# Nanobody design against the phosphodiesterase CpdA

The target was the 3',5'-cyclic adenosine monophosphate phosphodiesterase CpdA from Pseudomonadota.

Target sequence: MLIAHISDFHVFSDKPETPLVRLDAERVARRVVADLAAFAPRLDAIALTGDLTDAGSAQDYALLQDILAPLSMPVFVVPGNHDRRYALRAAFADRLPFSDSSYLNYETRIGGLKVLALDTLIEGRGDGALVPESLVWLAERLPAGGTEPALVLLHHPPFPSGIQSLDKAALTAGRSEIARLVREYRGPLTILAGHIHRPFQATWNGAHCAVAGSPAFQMALYLTPTPHEPSLVSEPYAYYVYRFEDGNVAVHTRYVYLDD

Starting nanobody (VHH), numbered sequentially: QVQLVESGGGLVQPGRSLRLSCAASGYTLRLSAVAWYRQAPGKQRELVASIFYDGSTKYADSVKGRFTISRDNGKNTVYLQMNSLKPEDTAVYYCNVGYKKYWGQGTQVTVSS

All structures and binding effects described here were computed rather than measured, and however plausible, they remain predictions.

## CDR3 and CDR2 near target A90 and T108

Trial 1 made the mutation K100->L in CDR3, where the lysine hydrogen-bonded to the backbone of target A90. Predicted affinity was far lower than for the template, meaning the best design so far, here the starting nanobody. The variant could not be placed reliably on the target. Leucine has neither charge nor a side-chain donor, so the position may need a polar group.

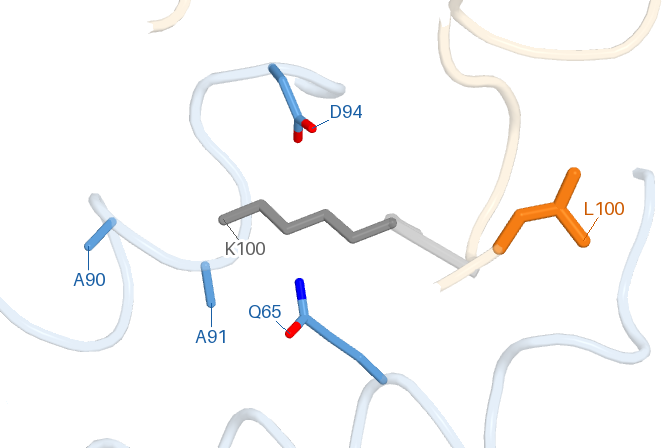
K100->L overlaid on the template's pose near target Q65, A90, A91 and D94, with the old side chain gray, the new one orange and target residues blue. Only one of the repeated predictions is pictured each time, with dashes for its possible hydrogen bonds; the description keeps to bonds found in a majority of the models.

Trial 2 tested D54->E in CDR2, whose aspartate hydrogen-bonded to target T108. With this mutation, binding was expected to be comparable, and the template stayed unchanged. Glutamate made the same bond, suggesting that the site could accommodate a carboxylate at either length.

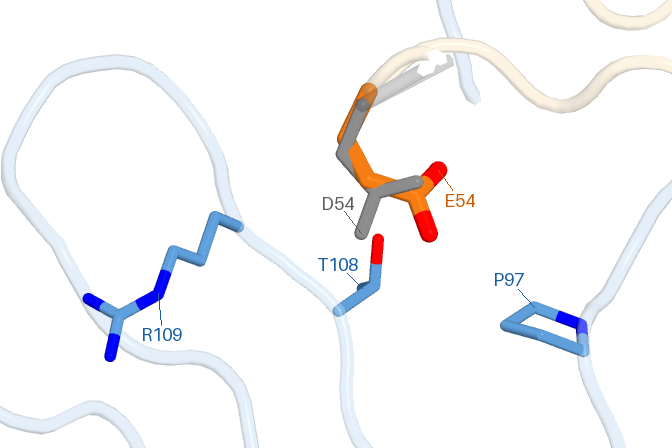
D54->E beside target P97, T108 and R109.

Trial 3 introduced L31->I in CDR1, where the leucine only grazed target P74. The takeaway was that modelled binding held steady, so leucine remained. Isoleucine brushed target R42, S72 and P74, probably too lightly for its different branching to matter.

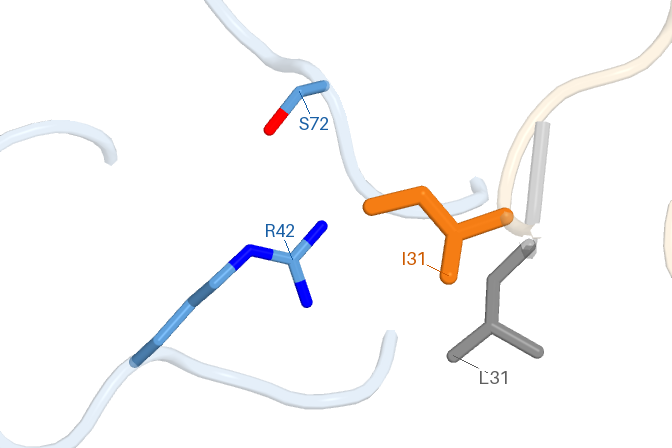
L31->I beside target R42 and S72.

## CDR1 facing target S72, D94 and R95

Trial 4 made S32->N in CDR1, replacing a serine in marginal contact with target S72. The variant's predicted affinity was higher, and it became the template. Asparagine hydrogen-bonded to the backbone of target M73, while binder Y99 gained a bond to the backbone of target V75. The longer amide side chain plausibly reached a stretch of loop that serine could not.

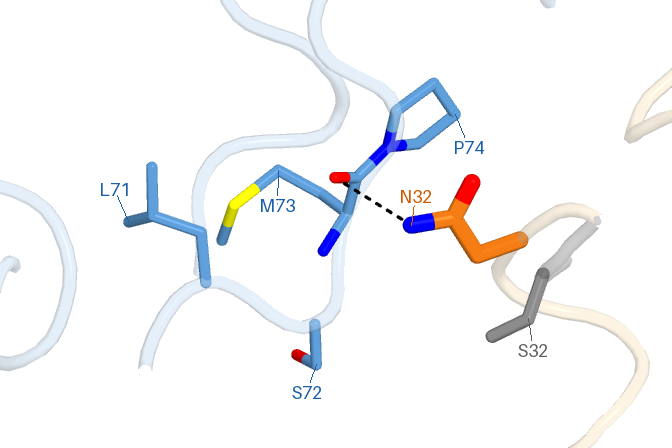
S32->N with target L71, S72, M73 and P74.

Trial 5 tested A33->F in CDR1. The alanine lay against target R95 and hydrogen-bonded to it through its own backbone. With phenylalanine there, binding was expected to be far poorer, and the mutation was dropped. No dependable pose emerged, perhaps because a ring could not fit where the binder's backbone approached the target so closely.

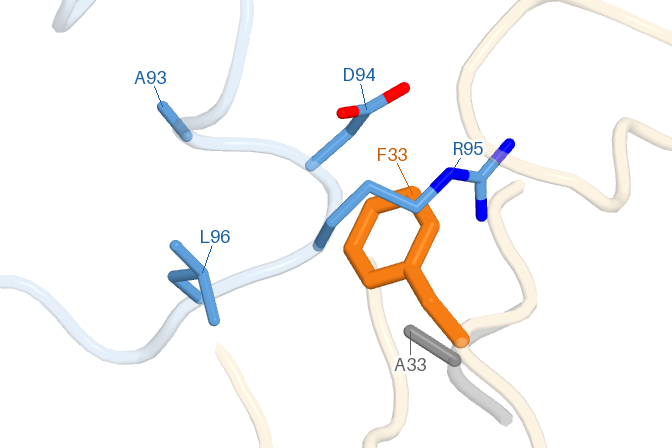
A33->F overlaid on the template's pose near target A93, D94, R95 and L96.

Trial 6 introduced A35->F at a CDR1 alanine that lightly touched target D94 and R95. The takeaway was a steep deterioration in predicted binding, and alanine stayed. The variant had no convincing bound arrangement. The light contact may have reflected a narrow gap with no room for phenylalanine.

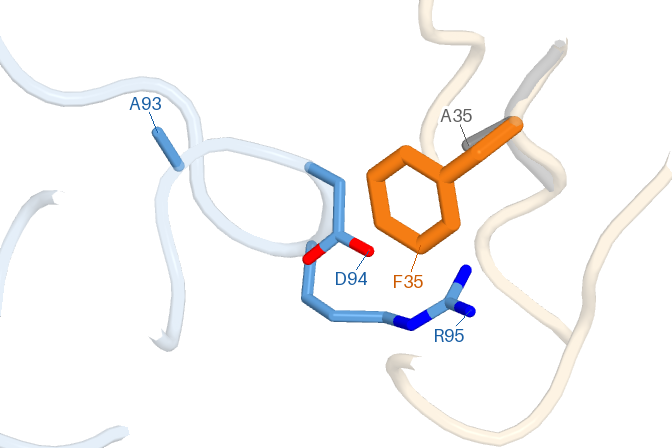
A35->F overlaid on the template's pose near target A93, D94 and R95.

## CDR3 at the patch around target L68 and F92

Trial 7 made Y99->G in CDR3. The tyrosine nestled among target Q65, L68, L71, V75, F92 and R95 and hydrogen-bonded to the backbones of target M73 and V75. Computed affinity was far lower than the template's, so tyrosine was retained. Glycine barely reached target R95, and binder N32, A33 and N96 lost hydrogen bonds. New contacts from binder K58 and K100 apparently could not replace a ring that filled this patch and steadied its neighbours.

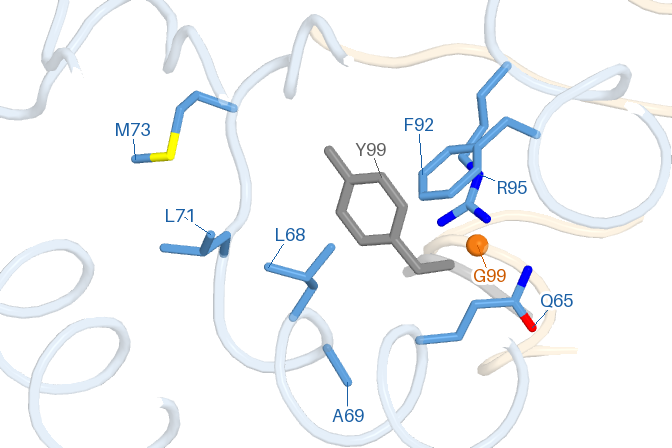
Y99->G among target Q65, L68, A69, L71, M73, F92 and R95.

## CDR2 along the target's strands and adjoining loop

Trial 8 tested Y53->H in CDR2, where the tyrosine rested on target P74 and I110. With histidine, binding was expected to be better, and the mutation joined S32->N in the template. The new ring contacted target P74, F76 and T108 and hydrogen-bonded to T108 and the backbone of R109. A compact ring with polar nitrogens probably suited this mix of nonpolar surface and hydrogen-bond partners.

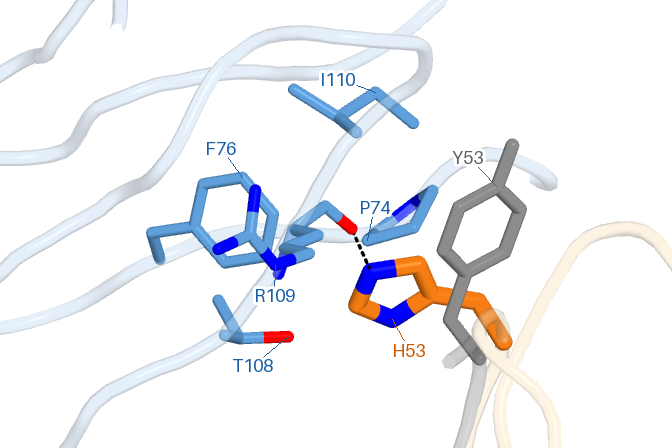
Y53->H with target P74, F76, T108, R109 and I110.

Trial 9 introduced K58->W in CDR2. The lysine formed a salt bridge with target D100 and a hydrogen bond to the backbone of target F98. The takeaway was that modelled binding deteriorated sharply, leaving the template as it was. No reliable complex was obtained. Tryptophan cannot form that salt bridge, and its bulk may also have crowded the target loop.

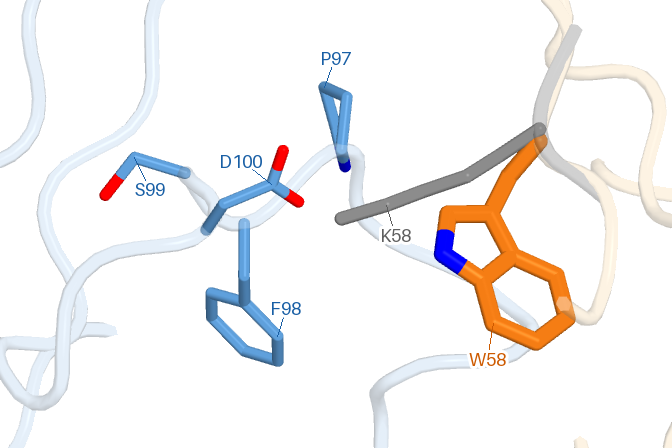
K58->W overlaid on the template's pose near target P97, F98, S99 and D100.

## CDR3 and CDR1 between target A69 and R95

Trial 10 made Y102->R in CDR3, where the tyrosine just skimmed target A69. Predicted affinity was higher than the template's, and the mutation was carried forward. Arginine itself made no persistent target contact. Elsewhere, binder Y27 settled against target S72, and both Y27 and N32 hydrogen-bonded to that residue's backbone, while binder S50, N96 and K100 each lost a contact. The benefit may have been indirect, as arginine's own contacts did not explain it.

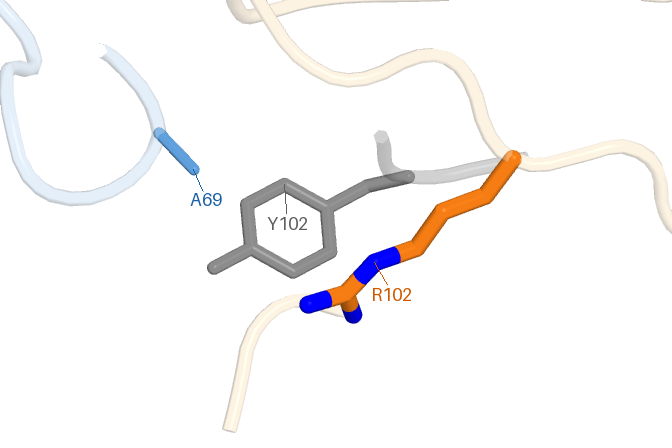
Y102->R beside target A69.

Trial 11 tested G98->I in CDR3, at a glycine whose backbone hydrogen-bonded to target R95. With isoleucine, binding was expected to be much poorer, and glycine stayed. The bond gave way to a faint contact, and binder N32 lost its bond to target S72, although binder A33 and S50 regained contacts. A branched side chain probably hindered the close backbone approach that glycine allowed.

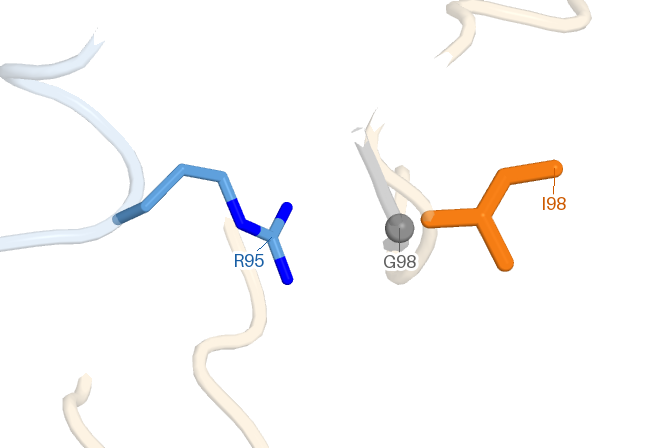
G98->I beside target R95.

Trial 12 introduced Y99->W. In this template, the tyrosine sat against target L68, V75, F92 and R95 and bonded to the backbones of target M73 and V75. The takeaway was that predicted binding deteriorated, and the mutation was set aside. Tryptophan also reached target L71 and P74 and kept the M73 bond, but lost the one to V75. Despite new bonds elsewhere, binder Y27 and N32 lost theirs to target S72, suggesting that the larger ring disturbed CDR1.

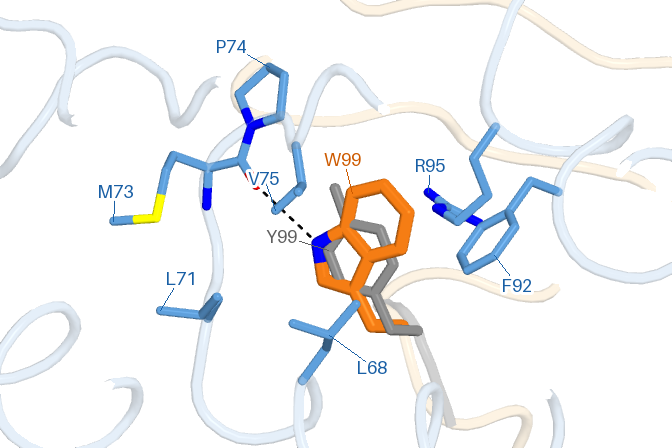
Y99->W among target L68, L71, M73, P74, V75, F92 and R95.

Trial 13 made Y99->F, removing only the hydroxyl from that same tyrosine. Computed affinity was lower than for the template, which was kept. Phenylalanine preserved the packing and added target Q65, but both bonds to the target backbone vanished, as did the contacts of binder Y27 with target S72. Together with the glycine and tryptophan variants, this suggested that both ring shape and hydroxyl mattered.

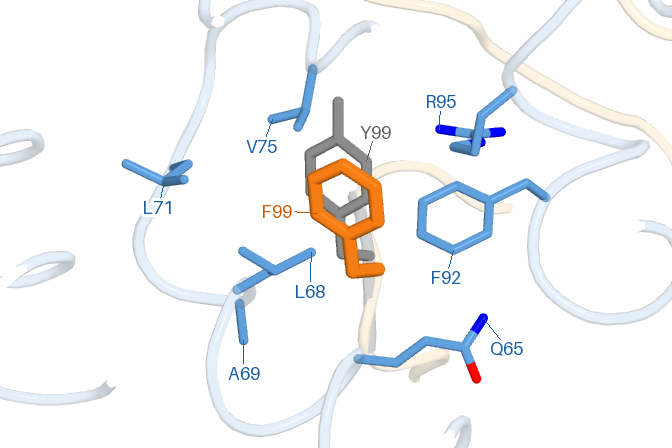
Y99->F among target Q65, L68, A69, L71, V75, F92 and R95.

Trial 14 tested A33->G in CDR1, where the alanine leaned on target R95. With glycine, binding was expected to be poorer, and alanine remained. Glycine traded that packing for a backbone hydrogen bond to R95, while binder Y27 and N32 lost their bonds to target S72. Given the phenylalanine result, a methyl group seemed to offer support without crowding, whereas glycine may have loosened the loop.

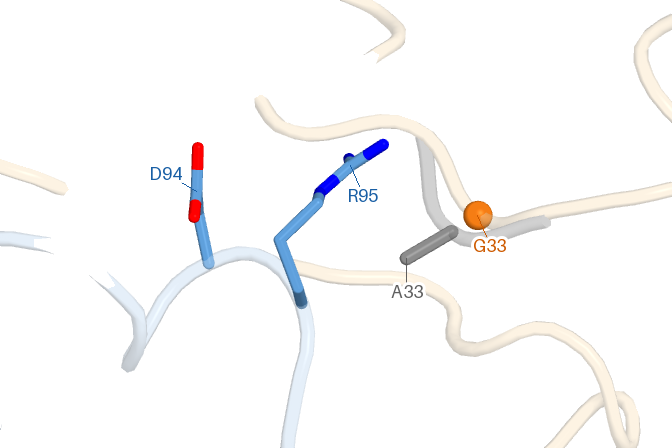
A33->G beside target D94 and R95.

## The whole interface

The best design was S32->N/Y53->H/Y102->R, predicted to bind far better than the starting nanobody, with a confidently modelled interface.

Final sequence: QVQLVESGGGLVQPGRSLRLSCAASGYTLRLNAVAWYRQAPGKQRELVASIFHDGSTKYADSVKGRFTISRDNGKNTVYLQMNSLKPEDTAVYYCNVGYKKRWGQGTQVTVSS

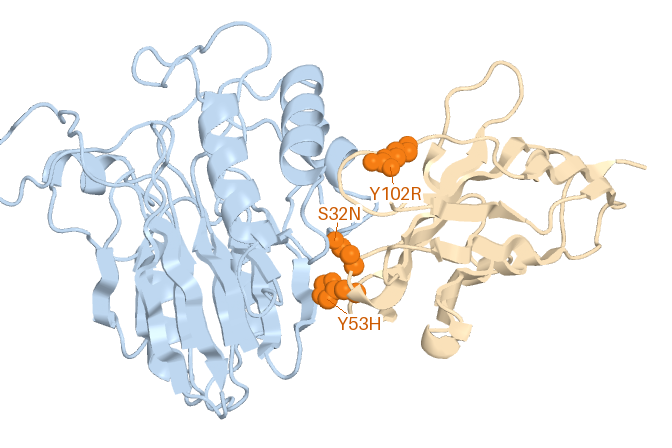
The final complex, with the target pale blue, the binder pale orange and the side chains of S32->N/Y53->H/Y102->R as orange spheres.

The predictions favored a binder that paired packing with hydrogen bonds to the target's backbone. Tyrosine at binder position 99 covered the patch around target L68, V75 and F92, asparagine at 32 engaged the S72 loop, and histidine at 53 met the T108 strand. They also favored lysine at binder 58 and 100, which finally formed salt bridges with target D100 and D66, respectively, and arginine at 102 for less clear reasons. Binder Y37, L47, S50 and F52 contacted the target's A93 to P97 loop but were never varied.

Conservative swaps at binder 31 and 54 were tolerated. Near target R95, the predictions preferred small residues, with alanine at binder 33 and 35 and glycine at 98. They argued against adding bulk there, trimming binder A33 to glycine, exchanging K58 or K100 for a hydrophobic residue, or giving up the ring or hydroxyl of Y99.